User: The target is an HPt domain-containing protein from a Rhodospirillaceae bacterium.

Target sequence: MADDEPTFAEKLSALKRAYDEQLGGRIEALENAHQEIGGSGSNNNGEPALKVLLDLAHKLAGSAGTFGYKDLSTSALNLENRCQQLINDGHAPDADGMQELSELIAVCSRYATR

Starting binder: SSPREEYERGASIVIDARLENRPLSREDLEEIRRGEDAYASMPEENDENVRMGRGLLLEVREEYARALQ

Structure prediction before any mutation:
């Protein structure tokens, strides 16, 4: 029988390759959400964009952990935790907060590189 | 069907849906839940593929548990 269906291991390998191809787009999404925090001008304190960034970081931490990318997973978790802290503060991030988020995203970007 | 087969069936549903970028149906979620239950009855393994598949099942559980609230 010329086995025509992928094995479980082959399916996982295909999913991991697809994930690796999408990592650049996931980092870009973090960067876009970060930019939106400062771009609103309304009195929403950037919270919608902070929640988007939180959600993206949470998903990145989980998926990276699934595929064994421990440094990326940890970096994404650090970003997620900081987003949650800023949301809990209840006011717009100041310049230091915005810079810290930028640096945390840059760490994620560095670990997402092949 | 063995616990390993039920586990792989559930994890394969998650893999296929993600590769196809499609949502999971109620029937899919039931198969995924069966895969989780089967995994819980399996001996612990050092197989990386089994650990990755478990990670996928846990991600879906978290994601869809929120949606079912």
């Amino acid at each position: 029988m010329a086995d025509d269906e992928p094995t479980f291991a082959e399916k996982l390998s295909a999913l991991k390759r697809a994930y690796d191809e999408q990592l650049g787009g996931r980092i870009e999404a973090l960067e876009n959400a970060h930019q939106e925090i400062g771009g609103s001008g309304s009195n929403n304190n950037g919270e919608p964009a902070l929640k988007v960034l939180l959600d993206l970081a949470h998903k990145l931490a989980g998926s990276a952990g699934t595929f064994g990318y421990k440094d990326l997973s940890t970096s994404a978790l650090n970003l997620e935790n900081r987003c949650q802290q800023l949301i809990n503060d209840g006011h717009a991030p100041d310049a230091d907060g915005m810079q810290e988020l930028s640096e945390l995203i840059a760490v994620c970007s560095r670990y997402a590189t092949r | 069907s063995s616990p390993r087969e039920e586990y792989e069936r559930g994890a394969s549903i998650v893999i296929d849906a993600r590769l196809e970028n499609r949502p999971l149906s109620r029937e899919d979620l039931e198969e995924i839940r069966r895969g989780e239950d089967a995994y819980a009855s399996m001996p612990e393994e050092n197989d990386e593929n089994v650990r990755m598949g478990r990670g996928l099942l846990l991600e879906v559980r978290e994601e869809y548990a929120r949606a079912l609230q």

Expert: Nothing here is measured in a lab, as structures and effects alike are computed predictions.

User: What happens with tyrosine in place of Glu8 and aspartate in place of Ile15, in the binder's first helix?

Expert: Predicted binding is greatly reduced. Originally, Glu8 rests against target Phe8, and Ile15 against target Phe8, Lys11, Leu12 and Leu15. Burying a charge in that mostly hydrophobic patch is plausibly costly, but this design cannot be placed reliably and neither substitution is isolated. The start remains the running best.

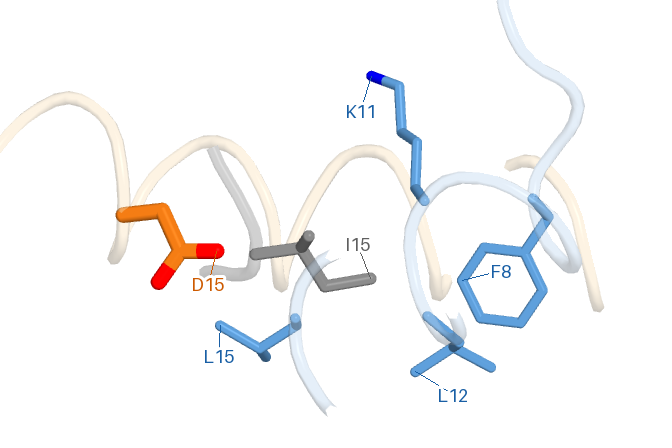
Aspartate (orange) in place of Ile15 (gray), overlaid on the earlier pose, with target Phe8, Lys11, Leu12 and Leu15 (blue). These views use one predicted model apiece and draw its polar contacts as dashes; the discussion ignores those that don't recur across predictions.

User: What about tyrosine in place of loop residue Leu24, with isoleucine in place of Tyr64 in the third helix?

Expert: Predicted affinity rises, and both substitutions enter the running best. Neither position touches the target consistently before or after, so contacts cannot explain the gain or assign credit.

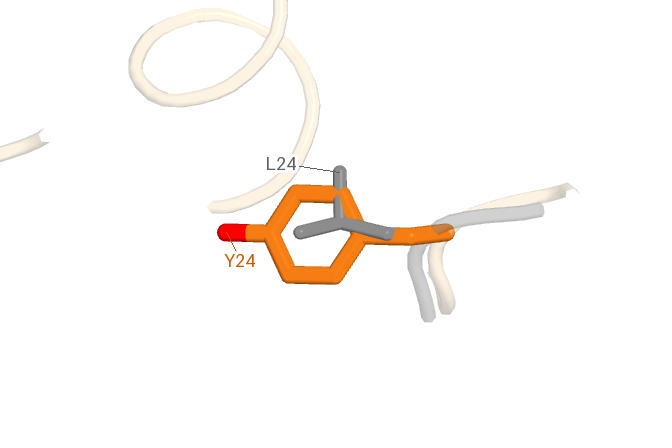
Tyrosine in place of Leu24, with no target residue nearby.

User: And methionine in place of Glu59, in the third helix?

Expert: That is expected to hurt. Glutamate lies against target Ser63 and hydrogen-bonds to target Thr66. Methionine touches both, and binder Met52 gains contact with Thr66, but the hydrogen bond disappears. Nonpolar contact seems a poor replacement, so Glu59 stays.

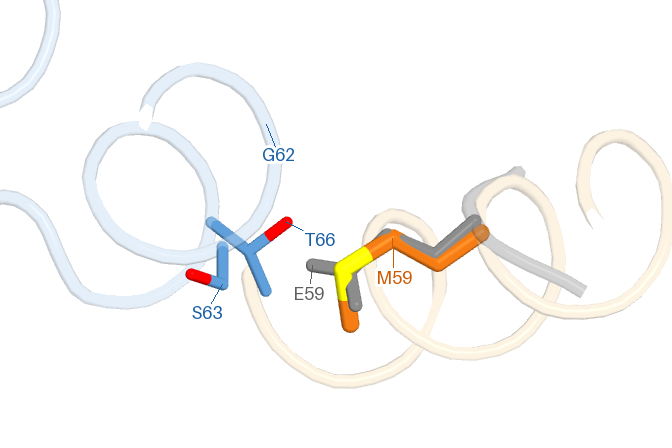
Methionine in place of Glu59, with target Gly62, Ser63 and Thr66.

User: Does threonine in place of loop residue Ser25 matter?

Expert: Predicted binding is essentially unchanged. Neither side chain makes lasting contact with the target, and serine is kept.

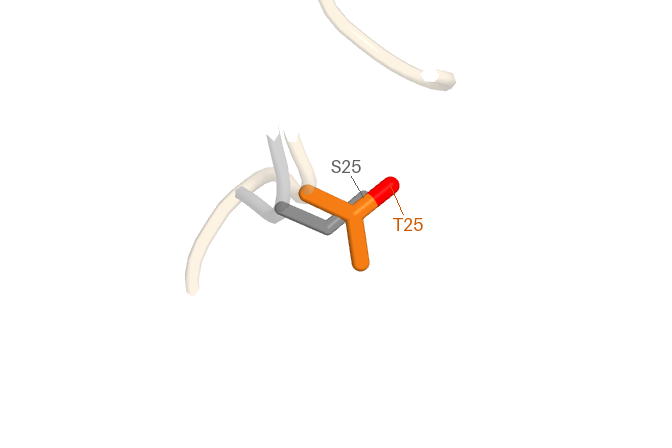
Threonine in place of Ser25, with no target residue nearby.

User: How about aspartate in place of Glu62, in the third helix?

Expert: Predicted binding is improved, making this design the running best. Both acids touch target His58 and hydrogen-bond to it. The shorter, less flexible aspartate may hold its carboxylate there more easily, though the contacts themselves show no difference.

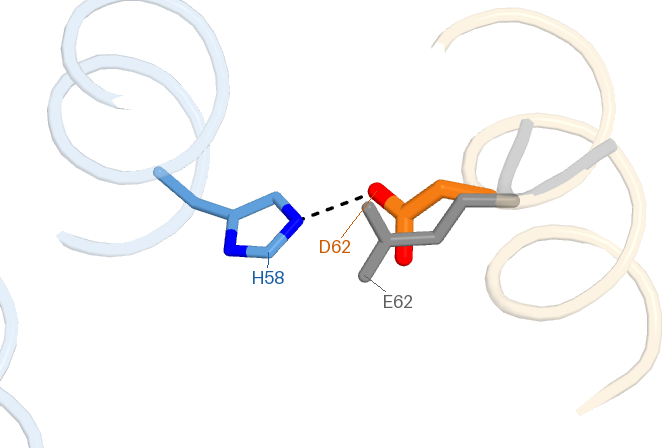
Aspartate in place of Glu62, with target His58.

User: What does leucine in place of Glu6 do in the first helix?

Expert: Predicted affinity holds about level. Neither residue engages the target steadily, so the new hydrophobic side chain has no evident partner there. Glu6 stays.

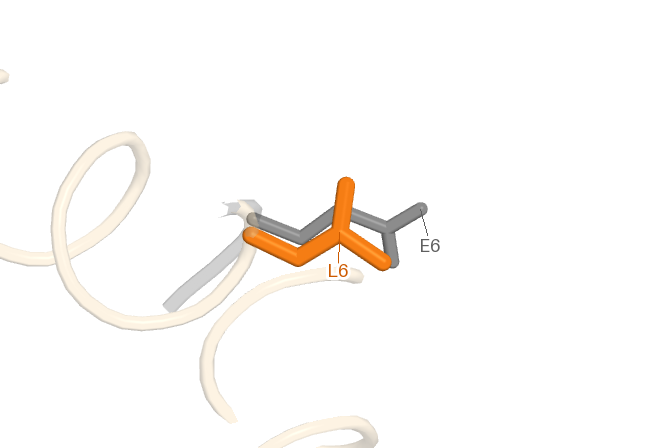
Leucine in place of Glu6, with no target residue nearby.

User: And glycine in place of Glu59?

Expert: Predicted affinity falls sharply, and the substitution is dropped. Removing the side chain removes both the contact with target Ser63 and the hydrogen bond to target Thr66. Glycine may also loosen the binder's helix.

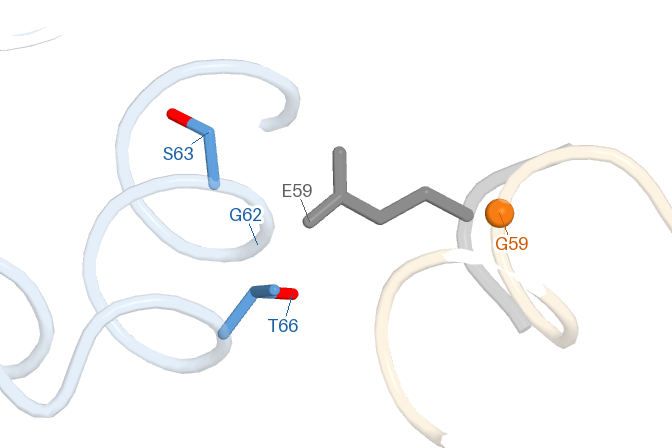
Glycine in place of Glu59, with target Gly62, Ser63 and Thr66.

User: What about glutamate in place of first-helix Tyr7, plus aspartate in place of Glu59?

Expert: The pair is expected to hurt and is not kept. Position 7 loses contact with target Phe8. Asp59 only grazes target Thr66, suggesting that charge is insufficient without glutamate's reach. Binder Ser12 gains a hydrogen bond to target Lys11, but Asp62 releases target His58, and binder Arg66 loses its salt bridge to target Asp55. Either substitution could be responsible.

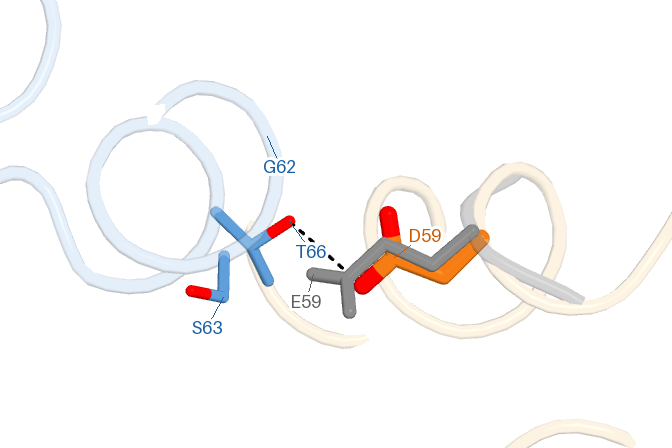
Aspartate in place of Glu59, with target Gly62, Ser63 and Thr66.

User: How does a design fare with alanine in place of Glu59 and tyrosine in place of Asp62?

Expert: Predicted binding is much reduced, so both acids stay. Neither replacement holds the target: the hydrogen bonds to its Thr66 and His58 vanish, and binder Arg66 also leaves His58. Losing these polar anchors together probably explains the drop, though their shares are unknown.

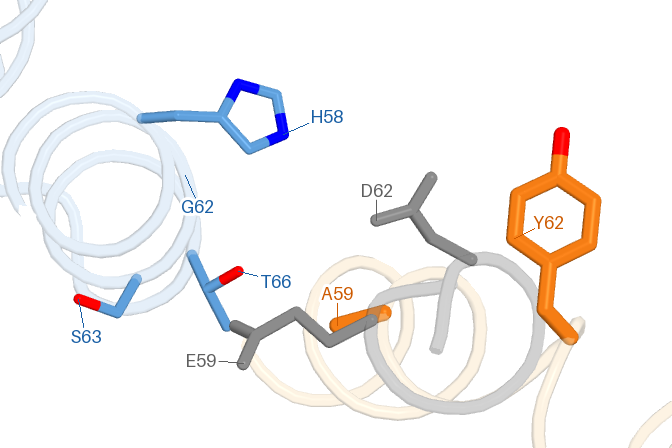
Alanine in place of Glu59 and tyrosine in place of Asp62, with target His58, Gly62, Ser63 and Thr66.

User: What about phenylalanine in place of Tyr7?

Expert: This is expected to help, and it joins the running best. Both rings sit against target Phe8, and binder Glu59 now also touches target Gly62. Shedding the hydroxyl may suit the nonpolar neighbour while preserving the aromatic contact.

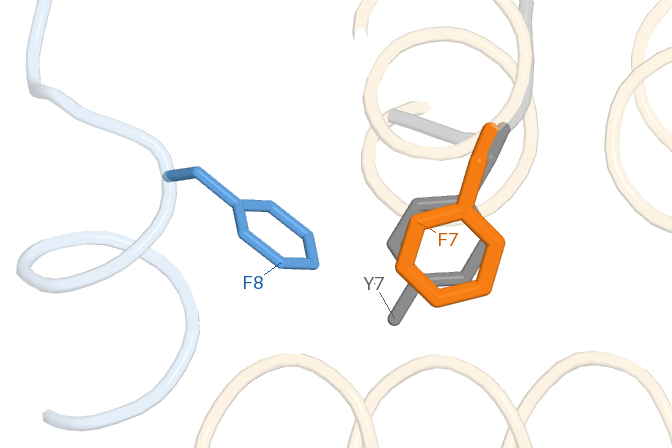
Phenylalanine in place of Tyr7, with target Phe8.

User: And glutamine in place of Asp16, in the first helix?

Expert: Predicted binding is about the same. Aspartate forms a salt bridge with target Lys11, which neutral glutamine gives up without gaining another steady contact. The bridge apparently adds little, perhaps because water competes for both charges. Asp16 stays.

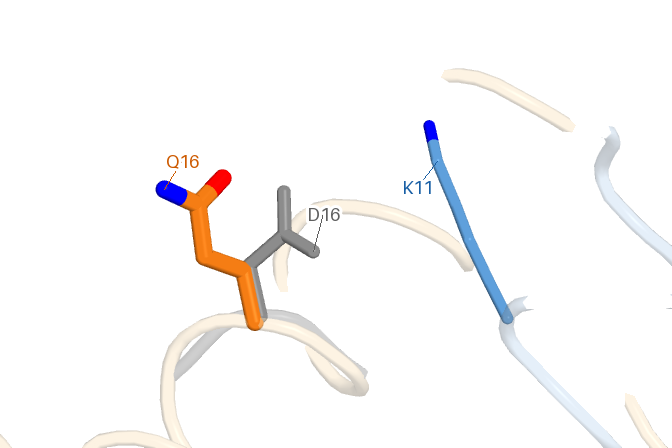
Glutamine in place of Asp16, with target Lys11.

User: What does lysine in place of Arg51 do in the third helix?

Expert: Predicted affinity hardly moves. Arginine hydrogen-bonds to the backbone of target Gly65 and Thr66, whereas lysine makes no lasting contact. Those bonds look dispensable, though the running best retains Arg51.

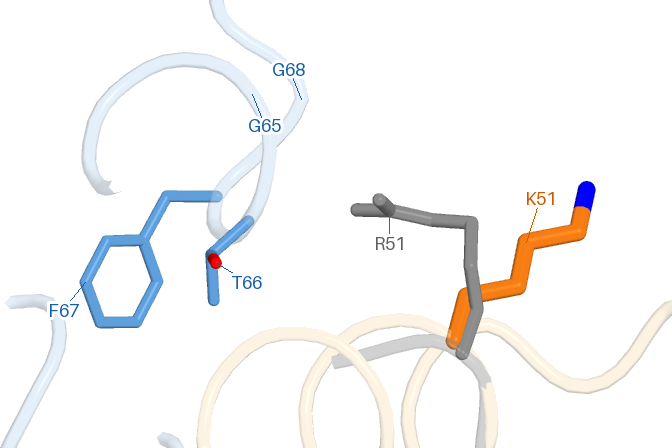
Lysine in place of Arg51, with target Gly65, Thr66, Phe67 and Gly68.

User: And alanine in place of Leu56, in the same helix?

Expert: Predicted affinity falls. Leucine fits against target Leu15 and Thr66, while alanine merely brushes Thr66. The smaller side chain probably leaves a gap, which added contact between binder Asp16 and target Lys11 does not offset. Leu56 stays.

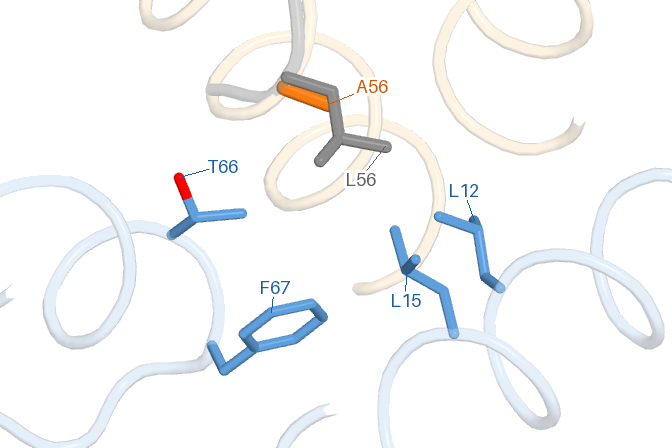
Alanine in place of Leu56, with target Leu12, Leu15, Thr66 and Phe67.

User: What about serine in place of first-helix Arg18, with asparagine in place of Asp62?

Expert: Predicted binding is reduced, and neither is kept. Serine, like arginine, scarcely meets target Leu15. Asparagine loses aspartate's hydrogen bond to target His58 and only skims that residue. This suggests the carboxylate matters, although the change at 18 may contribute.

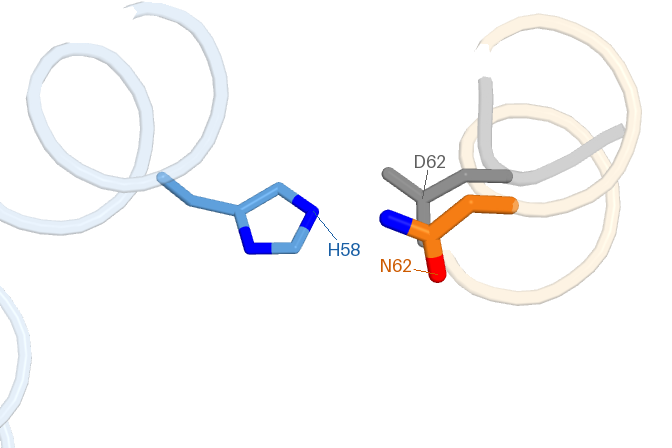
Asparagine in place of Asp62, with target His58.

User: And tryptophan in place of Glu8, with leucine in place of Asp62?

Expert: That design is expected to hurt badly and is set aside. Trp8 keeps glutamate's contact with target Phe8, but binder Phe7 loses its own, possibly crowded out. Leucine's side chain cannot hydrogen-bond and loses target His58. Binder Glu59 gains a hydrogen bond to the backbone of target Ser63, evidently too little compensation. The two substitutions' effects cannot be separated.

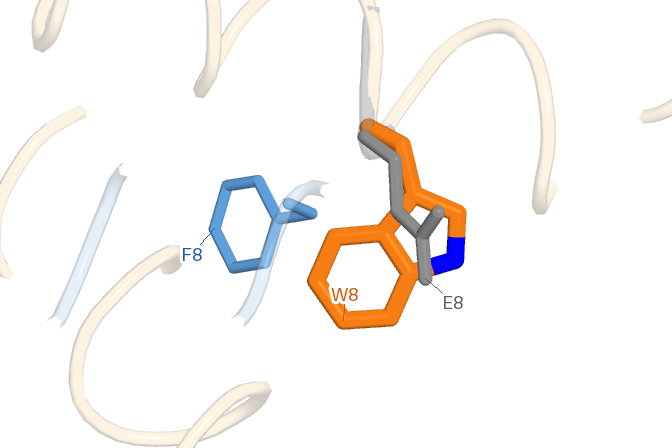
Tryptophan in place of Glu8, with target Phe8.

User: How about glutamate in place of Asp16?

Expert: Predicted binding is effectively unchanged. The longer acid preserves the salt bridge to target Lys11, again suggesting a tolerant position. Asp16 is retained.

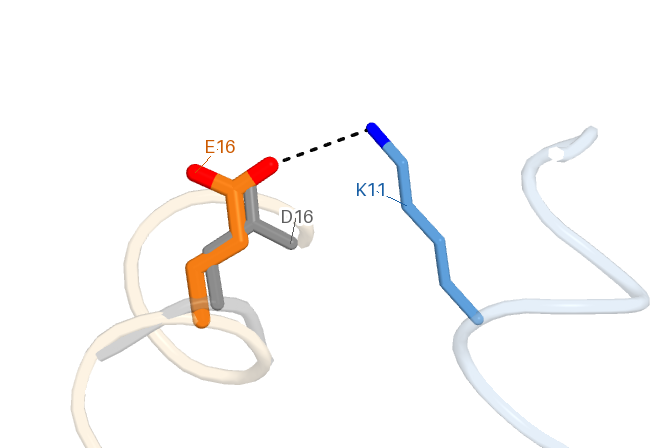
Glutamate in place of Asp16, with target Lys11.

User: What about leucine in place of Arg18, together with methionine in place of Glu59?

Expert: Predicted affinity falls, so neither is adopted. Leu18 settles against target Leu15, which arginine only grazed. Met59 keeps target Ser63 but loses Gly62 and the Thr66 hydrogen bond, while binder Asp62 sits less snugly against target His58. Methionine alone was already unfavorable, so leucine's own effect remains unknown.

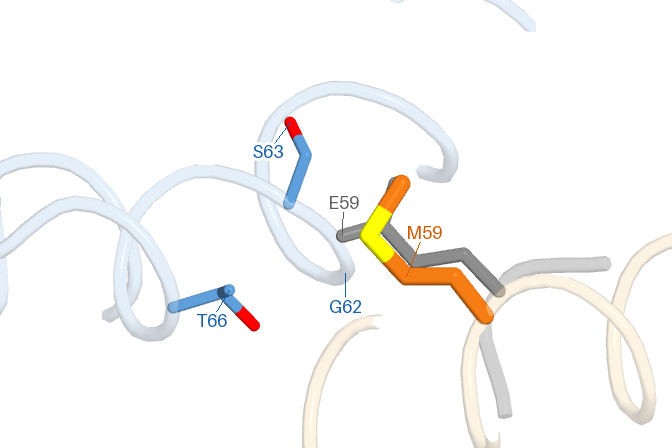
Methionine in place of Glu59, with target Gly62, Ser63 and Thr66.

User: Which design is best overall?

Expert: The one carrying Phe7, Tyr24, Asp62 and Ile64. Its predicted binding is greatly improved over the start, and its interface is modelled with confidence.

Final binder: SSPREEFERGASIVIDARLENRPYSREDLEEIRRGEDAYASMPEENDENVRMGRGLLLEVRDEIARALQ

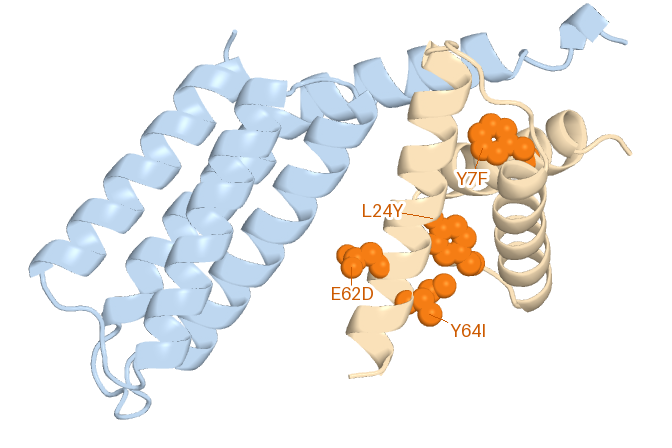
The final complex, with the target pale blue, the binder pale orange and side chains differing from the start as orange spheres.

User: What does this target want from a binder?

Expert: The predictions favor hydrophobic cover for target Phe8, Leu12, Leu15 and Phe67. Binder Phe7, Ala11, Ile15, Leu19, Met52 and Leu56 supply it, although Ala11, Leu19 and Met52 were never varied. Phenylalanine is preferred to tyrosine at 7, and leucine to alanine at 56.

They also favor two acids on the binder's third helix: glutamate at 59, long enough to hydrogen-bond to target Thr66, and the shorter aspartate at 62 for target His58. Nearby, binder Arg66 pairs with target Asp55. Tyr24 and Ile64 are favored together for reasons the contacts leave open, while binder positions 6, 16, 25 and 51 tolerate the substitutions tried.

The predictions argue against shrinking Leu56 or giving up Glu59's hydrogen bond. Less certainly, since the evidence comes from paired substitutions, they discourage charge at 7 or 15, large aromatics at 8 and uncharged residues at 62.